# Substitutions in a minibinder against a Chromatiaceae plasmid stabilization protein

The binder covers a mixed surface of helix, strand and loop on its target, a plasmid stabilization protein from Chromatiaceae. A tryptophan, an isoleucine and a proline provide nonpolar surface there, with several arginines and lysines around them.

Target sequence: MTGKPLVLRPLAQADIDAVFAYCRAEGGPSLARQLADQLEDALRTLATHPAIGSRRYADLLGIPGLRSWPIKKSPYLIFYVDDAGQIDIWRVLHGRRDISALLGEDDPGAGDPDGA

Starting binder sequence: MEFNKEEKRKELLEIFEKYEEKFEGVFDALTPEEAVEMILEDVETEEELLEYLVIVLMYMAGDNEEELEEFLSLFKGLRDFYVKLLKEEEENQ

A model of the two together, with the target as the first chain:
Amino acid sequence: MTGKPLVLRPLAQADIDAVFAYCRAEGGPSLARQLADQLEDALRTLATHPAIGSRRYADLLGIPGLRSWPIKKSPYLIFYVDDAGQIDIWRVLHGRRDISALLGEDDPGAGDPDGA
Amino acid sequence: MEFNKEEKRKELLEIFEKYEEKFEGVFDALTPEEAVEMILEDVETEEELLEYLVIVLMYMAGDNEEELEEFLSLFKGLRDFYVKLLKEEEENQ
């Protein structure tokens, strides 16, 4: 198998579920399928190139090793950490979003793909 | 030749801005400036820059070979570098 194992943290899974629910409601099953393909392509790229993602948010949020990678043709970023044995997917958030969601504020709406 | 990040930043930004329509939808989550910063963040040599660009542009193009060719043609030396990588992979079979 090519690539490093990927593990979705619970918040990342909730983020993904919310993003797909939003896309399905706004653009129907076709838009949701496109996003699913784009997410799969992004995760495959991370599995083969774990160091490809930007560290621009690591210092800002005080989270050593935090990287971000865009889901192509979408406004979403994948936030992850490249760990010794696996890639931990922390969040999937809107790229224009308030960065405070990554600081671990316990806000039920932190995973909302339409947050401004 | 020494690698000058500031010079490369300007070159990359000019390409992304000049060909913004070609890159529309490629990095919807990032502005051209943010994309350039991401590309240059860990790059210390020309070879590392070209290698990073190939990975990014292949990701963006997916299976669309025509789109990949268009992207490769926009960056200095990238097409030749990509061809070199393909030959190296064939020789390692």
């Amino acid at each position: 198998m090519t690539g490093k194992p990927l593990v979705l943290r619970p918040l990342a899974q909730a983020d993904i579920d919310a993003v797909f629910a939003y896309c399905r409601a706004e653009g129907g099953p076709s838009l949701a399928r496109q996003l699913a393909d784009q997410l799969e392509d992004a995760l495959r790229t991370l599995a083969t190139h774990p160091a490809i993602g930007s560290r621009r948010y690591a210092d800002l949020l005080g989270i050593p090793g935090l990287r971000s990678w865009p889901i192509k043709k979408s406004p979403y970023l994948i936030f992850y950490v490249d760990d010794a044995g696996q890639i931990d997917i922390w969040r999937v958030l809107h790229g224009r979003r308030d960065i405070s969601a990554l600081l671990g504020e316990d806000d039920p709406g932190a995973g909302d793909p339409d947050g401004a | 030749m020494e690698f000058n990040k500031e010079e490369k930043r300007k070159e990359l930004l000019e390409i992304f801005e000049k060909y913004e329509e070609k890159f529309e939808g490629v990095f919807d989550a990032l502005t051209p400036e943010e994309a350039v910063e991401m590309i240059l963040e860990d790059v210390e040599t020309e070879e590392e820059l070209l290698e990073y660009l190939v990975i990014v542009l292949m990701y963006m193009a997916g299976d669309n070979e025509e789109e990949l060719e268009e992207f490769l043609s926009l960056f200095k030396g990238l097409r030749d570098f990509y061809v070199k990588l393909l030959k190296e992979e064939e020789e390692n079979q």

All structures and outcomes here are computed, and none comes from an experiment. Each design is made from the best one so far, the template, and compared with it.

1. Let's talk about leucine in place of Val26, glutamate in place of Thr31 and isoleucine in place of Tyr59. They are predicted to hurt binding badly. Val26 and Thr31 only graze the target, whereas Tyr59, on binder helix 3, lies against target Asp41, Ala42, Trp69 and Lys72 and hydrogen-bonds to the backbone of target Pro70 and Lys72. The variant cannot be placed reliably, plausibly because isoleucine lacks both ring and hydroxyl.

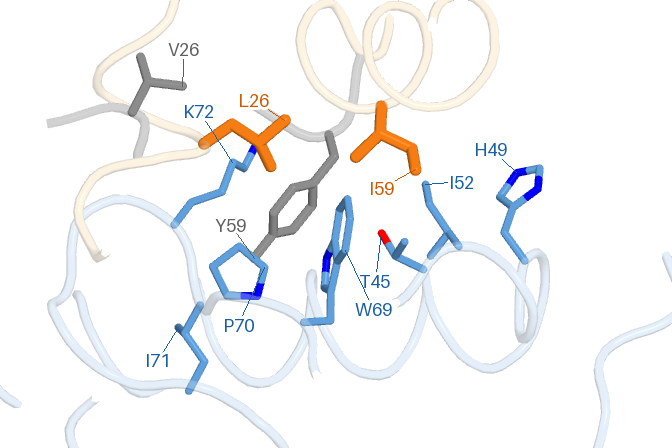
Isoleucine in place of Tyr59 and leucine in place of Val26, with old side chains gray, new ones orange, and target residues, including Trp69, Pro70 and Lys72, blue. Dashes in these pictures mark polar contacts in a single prediction; the discussion ignores those that don't recur across predictions.

2. Predicted binding, given glutamate in place of Asp28 and lysine in place of Glu34, drops. Binder loop residue 28 trades a backbone hydrogen bond to target Arg96 for a bond to target Ser74. On helix 2, lysine gives up salt bridges to target Arg56 and Arg96 and sets a positive charge beside the former. Repulsion is a likely cost, although binder Glu37 now pairs with that arginine.

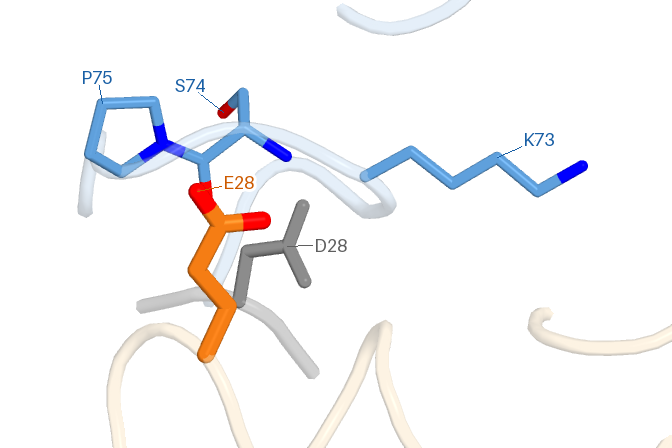
Glutamate in place of Asp28, beside target Lys73, Ser74 and Pro75.

3. For predicted binding, glutamate in place of Phe27, tyrosine in place of Asp28 and methionine in place of Tyr59 are very detrimental. In the template, binder Phe27 covers target Pro70, and Asp28 rests against target Lys73 and Ser74. No dependable complex emerges, so the loss of two aromatic contacts is only a suspected cause.

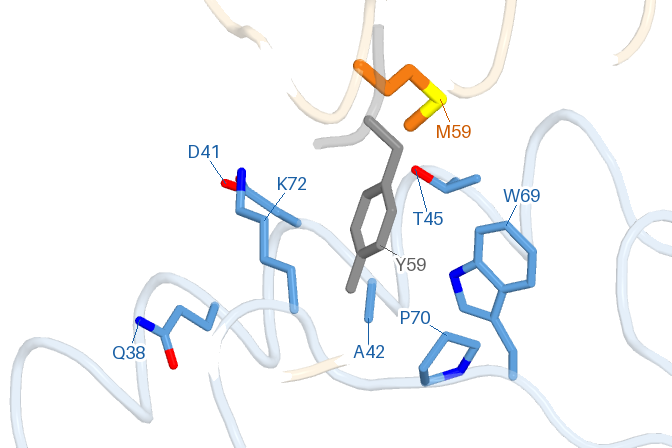
Methionine in place of Tyr59, laid onto the template's pose near target Trp69, Pro70 and Lys72.

4. Let's talk about leucine in place of Phe27, asparagine in place of Tyr52 and arginine in place of Glu89. They are predicted to help binding, and this design becomes the template. Leucine keeps the contact with target Pro70. Asparagine, on helix 3, still touches target Ile52, without tyrosine's hydrogen bond, while binder residue 89 has no steady contact. Binder Met38 and Val56 gain contacts with target Pro70 and Ile52, respectively. Smaller side chains may let their neighbors settle closer, but no single substitution can be credited.

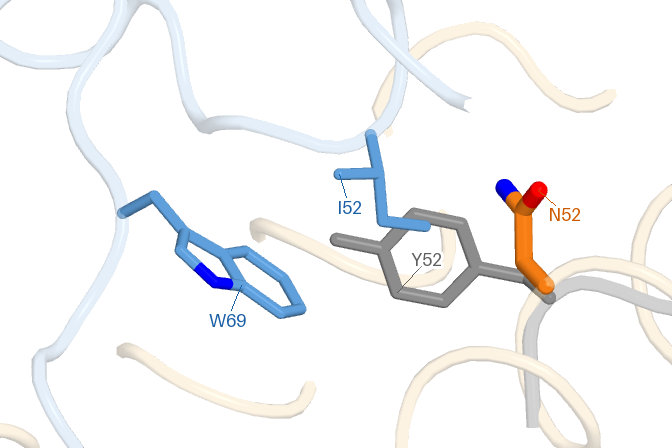
Asparagine in place of Tyr52, beside target Ile52 and Trp69.

5. Modelled binding, given lysine in place of Glu41 and valine in place of Asn52, drops sharply. Binder Glu41, on helix 2, lies along target Ser54 and Arg55 and hydrogen-bonds to the latter's backbone. Lysine may be repelled there, but the variant's position is too uncertain to separate that from valine's effect beside target Ile52.

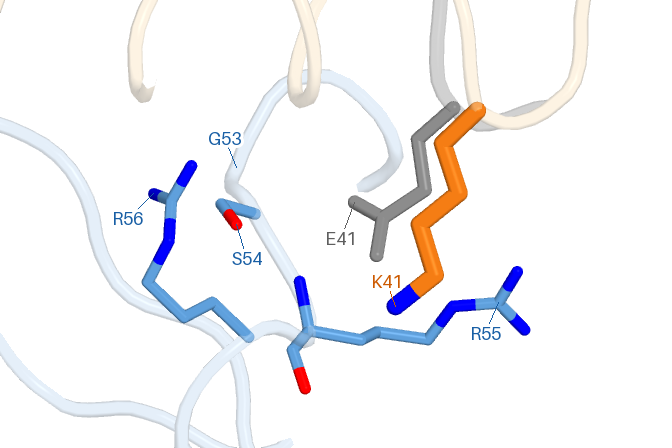
Lysine in place of Glu41, laid onto the template's pose near target Ser54, Arg55 and Arg56.

6. For predicted binding, serine in place of Asp28, histidine in place of Ile55 and phenylalanine in place of Val56 are strongly detrimental. Serine loses the backbone bond to target Arg96, and both helix 3 positions let go of target Ile52. Binder Val26, Leu27 and Asp42 also lose contacts, suggesting a general loosening.

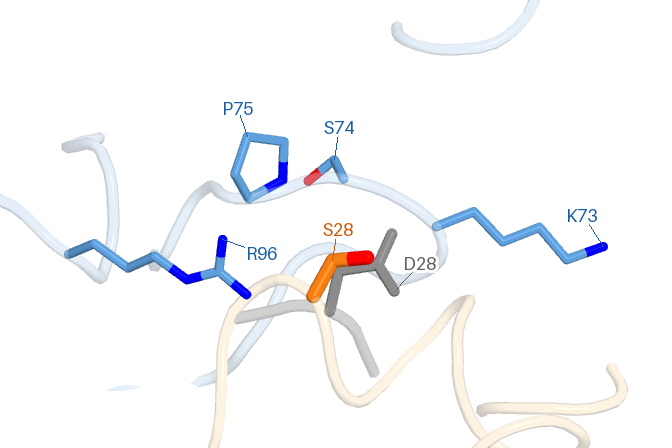
Serine in place of Asp28, with target Lys73, Ser74, Pro75 and Arg96.

7. Let's talk about glutamate in place of Asp42 and tryptophan in place of Tyr59. They are predicted to hurt binding. Glutamate preserves the salt bridges to target Arg55 and Arg67. Tryptophan still meets target Trp69 and Lys72 but loses tyrosine's hydrogen bonds to the target backbone, which a larger ring apparently cannot make up for.

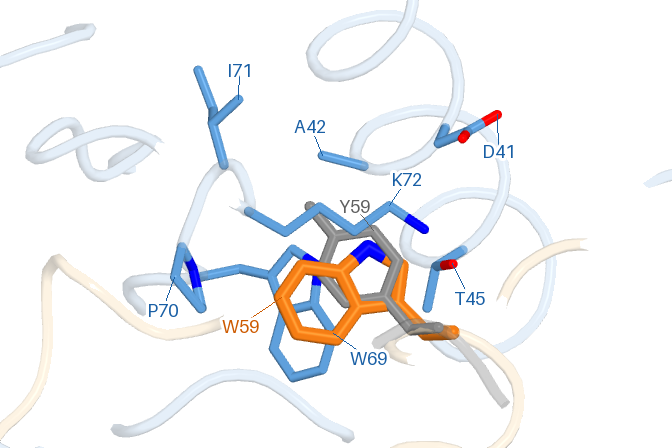
Tryptophan in place of Tyr59, among target Thr45, Trp69, Pro70 and Lys72.

8. Computed binding, given tyrosine in place of Lys22, glycine in place of Ala29 and lysine in place of Glu88, falls steeply. Binder positions 22 and 88 make no lasting contact before or after. Binder Ala29 nestles against target Pro75 and Leu77 and shares a backbone hydrogen bond with target Ser74, whereas glycine only skims them. Losing the methyl group may cost both packing and loop rigidity.

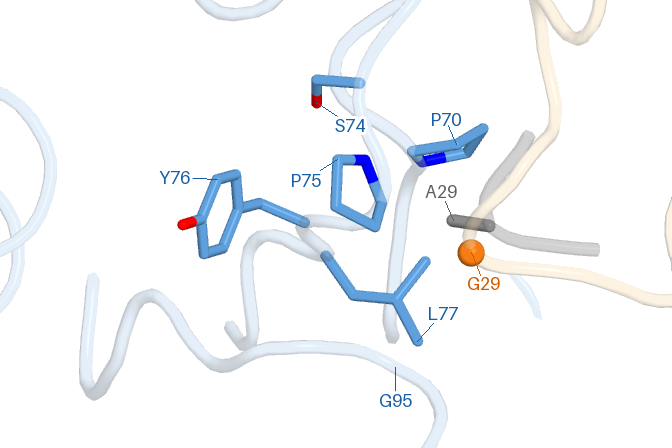
Glycine in place of Ala29, near target Ser74, Pro75 and Leu77.

9. For predicted binding, proline in place of Asp28 and glutamate in place of Met58 are beneficial, and both enter the template. Proline sits against target Lys73 and Ser74 and retains the backbone bond to target Arg96. Binder Leu27 now reaches target Lys72, though binder Ala29 and Met38 each lose a contact. Proline may steady the loop, but binder residue 58, while off the interface, could contribute indirectly.

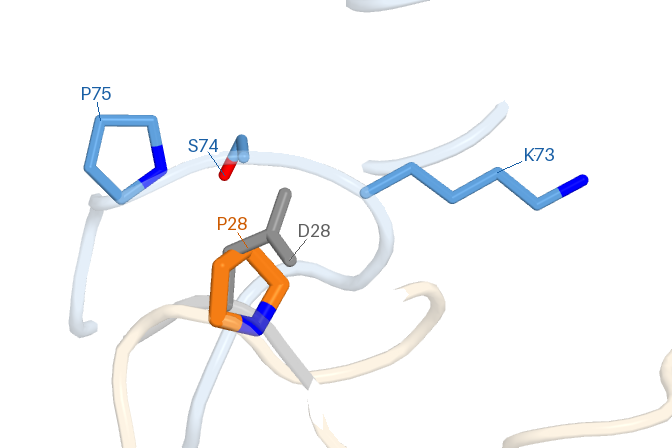
Proline in place of Asp28, beside target Lys73, Ser74 and Pro75.

10. Let's talk about arginine in place of Glu24, aspartate in place of Glu34 and leucine in place of Asp42. They hardly change predicted binding, and the template stays. The new arginine approaches the like charge of target Arg96, and aspartate keeps the bridge to target Arg56. Leucine replaces the bridges to target Arg55 and Arg67 with packing against the former, so those charge pairs seem dispensable.

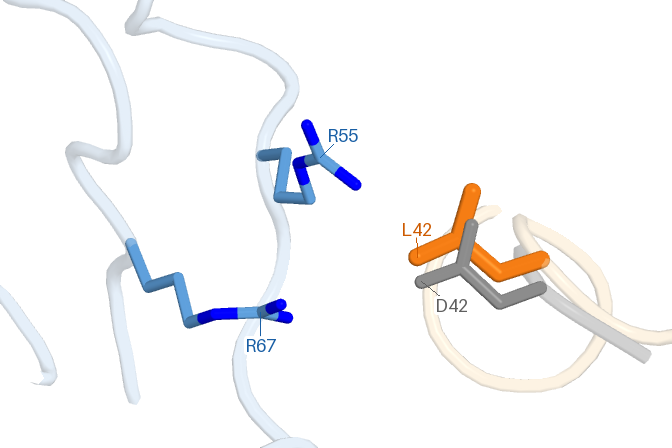
Leucine in place of Asp42, beside target Arg55 and Arg67.

11. Expected binding, given aspartate in place of Glu41 and serine in place of Ala61, drops. Aspartate keeps the hydrogen bond to the backbone of target Arg55 but no longer lies along it or target Ser54, and binder Val56 leaves target Trp69. Binder residue 61 has no steady contact, so the shortened side chain at 41 is the likelier cause.

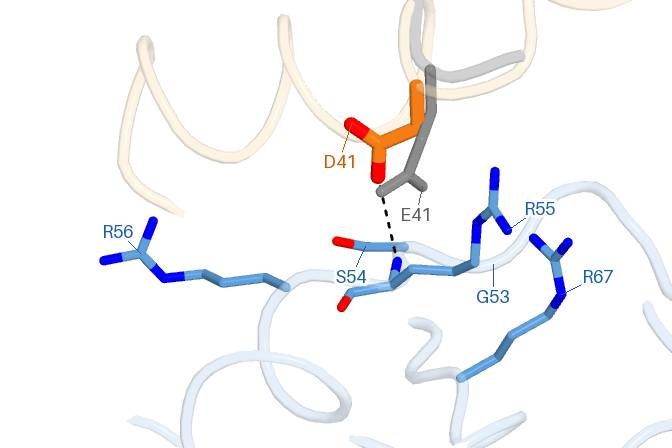
Aspartate in place of Glu41, near target Ser54, Arg55 and Arg67.

12. For predicted binding, glutamine in place of Glu34, threonine in place of Met38 and glutamine in place of Asp42 are about neutral, and are not kept. Binder Gln34 hydrogen-bonds to target Arg56 and Tyr57, and binder Gln42 to target Arg55 and Arg67. Threonine stays against target Trp69 and adds a bond to target Arg56. Hydrogen bonds seem able to stand in for the lost salt bridges.

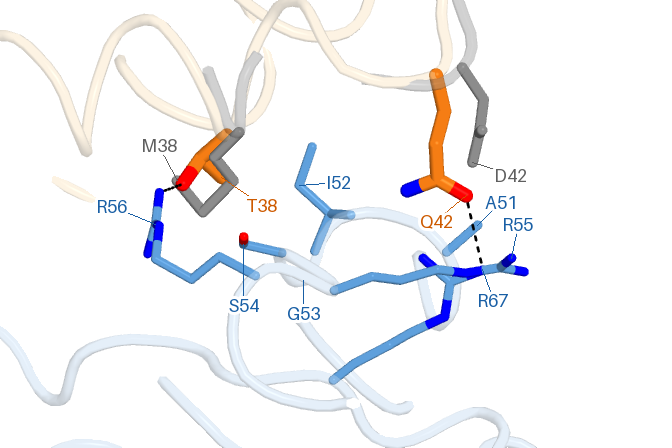
Threonine in place of Met38 and glutamine in place of Asp42, near target Arg55, Arg56 and Arg67.

13. Let's talk about leucine in place of Ala29, arginine in place of Ile55 and phenylalanine in place of Met60. They are predicted to hurt binding severely, and the complex has no trustworthy arrangement. Leucine may crowd alanine's niche by target Pro75 and Leu77, and arginine puts a charge where isoleucine meets target His49 and Ile52. Binder Met60 has only a glancing contact to lose.

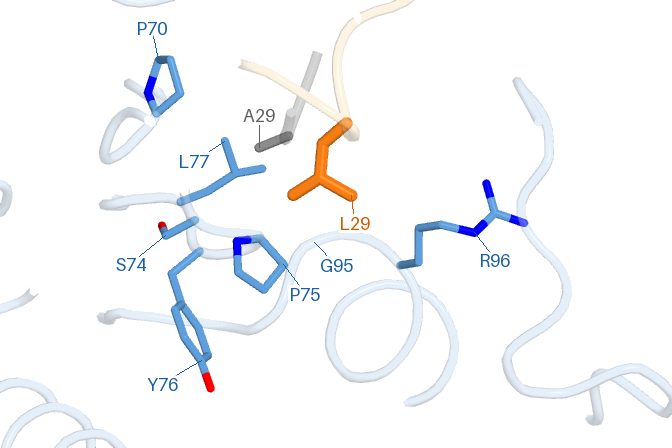
Leucine in place of Ala29, near target Ser74, Pro75 and Leu77.

14. Predicted binding, given tyrosine in place of Leu30, isoleucine in place of Asn52 and isoleucine in place of Gly62, drops sharply. In the template, these binder residues respectively touch target Pro70, touch target Ile52 and brush target Lys72. Added bulk could be responsible, but without a reliable structure the contacts cannot say.

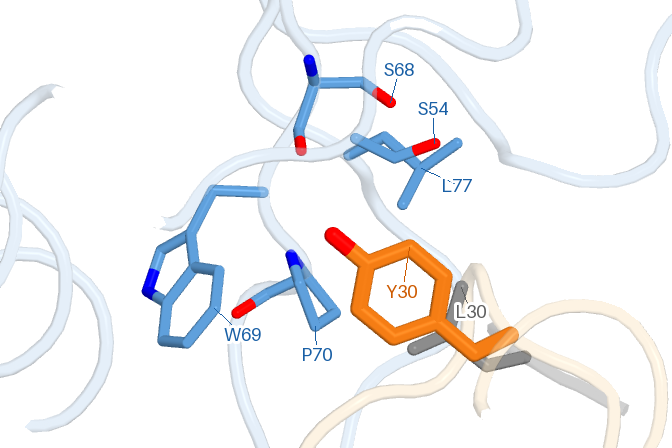
Tyrosine in place of Leu30, laid onto the template's pose near target Trp69, Pro70 and Leu77.

15. For modelled binding, leucine in place of Met38, tyrosine in place of Asp42 and tyrosine in place of Gly62 are very detrimental. Leucine keeps methionine's contacts with target Gly53, Ser54 and Trp69. Binder residue 42 loses its salt bridges, binder Tyr62 meets target Asp41, and the whole binder shifts. Since designs 10 and 12 tolerate losing those bridges, the bulky rings are more plausible culprits.

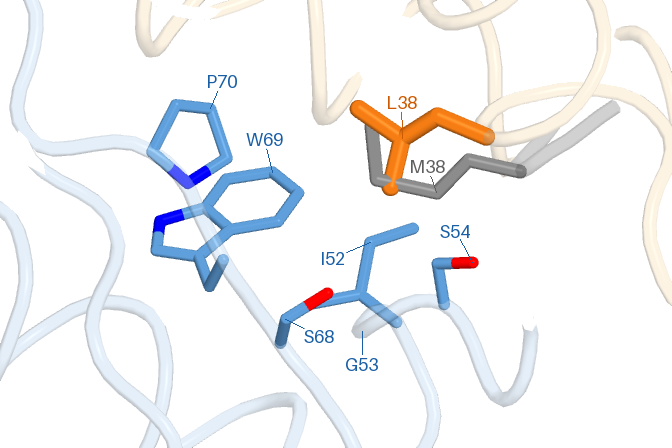
Leucine in place of Met38, beside target Gly53, Ser54 and Trp69.

16. Let's talk about tyrosine in place of Met38 and glutamine in place of Tyr59. They are predicted to hurt binding greatly. The new tyrosine adds contacts, including hydrogen bonds to target Ser68. Glutamine bonds to target Thr45 but abandons the backbone of target Pro70 and Lys72. That loss probably outweighs the gains, although crowding at binder position 38 is also possible.

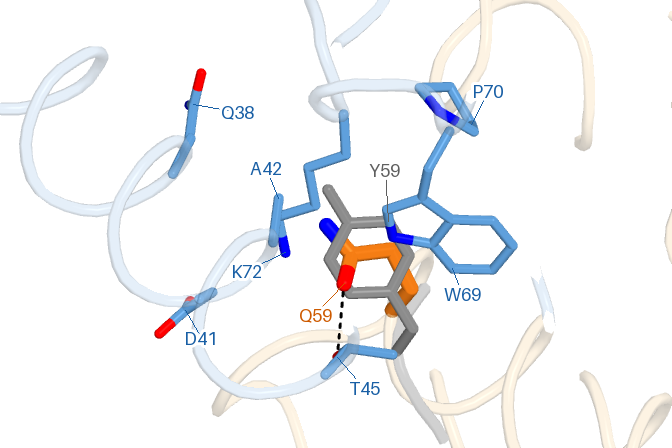
Glutamine in place of Tyr59, among target Thr45, Trp69, Pro70 and Lys72.

17. Computed binding, given asparagine in place of Leu27, tyrosine in place of Ala61 and glutamine in place of Gly62, falls steeply. Asparagine keeps target Pro70 but loses target Lys72, and the other two make little or no contact. A polar amide may suit the proline poorly, but these small contact changes do not explain so large a drop.

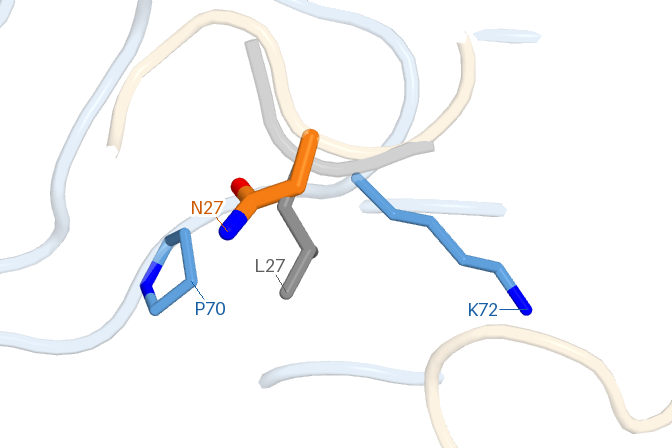
Asparagine in place of Leu27, beside target Pro70 and Lys72.

18. For predicted binding, threonine in place of Met38 and glutamine in place of Glu41 are roughly neutral, and the template stays. Threonine gives up most of methionine's packing, while glutamine stays against target Ser54 and hydrogen-bonds to the backbone of target Ile52, Gly53 and Arg55. The two effects may cancel.

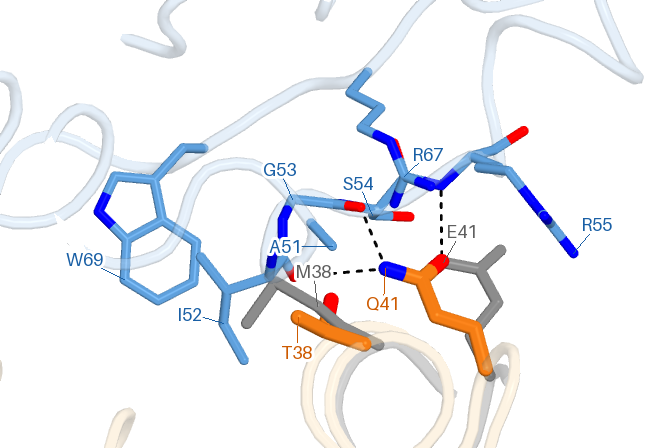
Glutamine in place of Glu41 and threonine in place of Met38, near target Ile52, Gly53, Ser54 and Arg55.

The best overall is design 9, predicted to bind far better than the start, with a confidently modelled interface. It carries Leu27, Asn52 and Arg89 from design 4, plus its own Pro28 and Glu58.

Final binder sequence: MEFNKEEKRKELLEIFEKYEEKFEGVLPALTPEEAVEMILEDVETEEELLENLVIVLEYMAGDNEEELEEFLSLFKGLRDFYVKLLKEREENQ

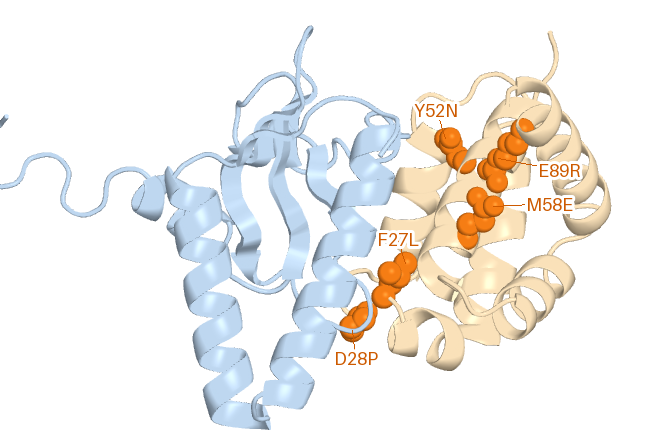
The final complex, with the target pale blue, the binder pale orange and side chains that differ from the start as orange spheres.

Because substitutions always come in groups, the preferences of single positions are inferences. The predictions favor tyrosine at binder position 59, where it both lies against target Trp69 and hydrogen-bonds to the adjoining backbone. Every design that replaces it fares worse. Nearby, they favor binder Asn52 and the aliphatic Ile55 and Val56 around target Ile52. In the binder loop, they favor Leu27 and Leu30 over target Pro70, proline at 28, and alanine at 29 rather than glycine or leucine.

Facing the target's arginines, the predictions allow more freedom. Binder positions 34, 41 and 42 accept glutamine as well as their original acids, though 41 seems to need its full length, and 38 accepts methionine or threonine. The predictions argue against lysine at binder positions 34 and 41, polar side chains at 27 and 55, and added bulk at 62.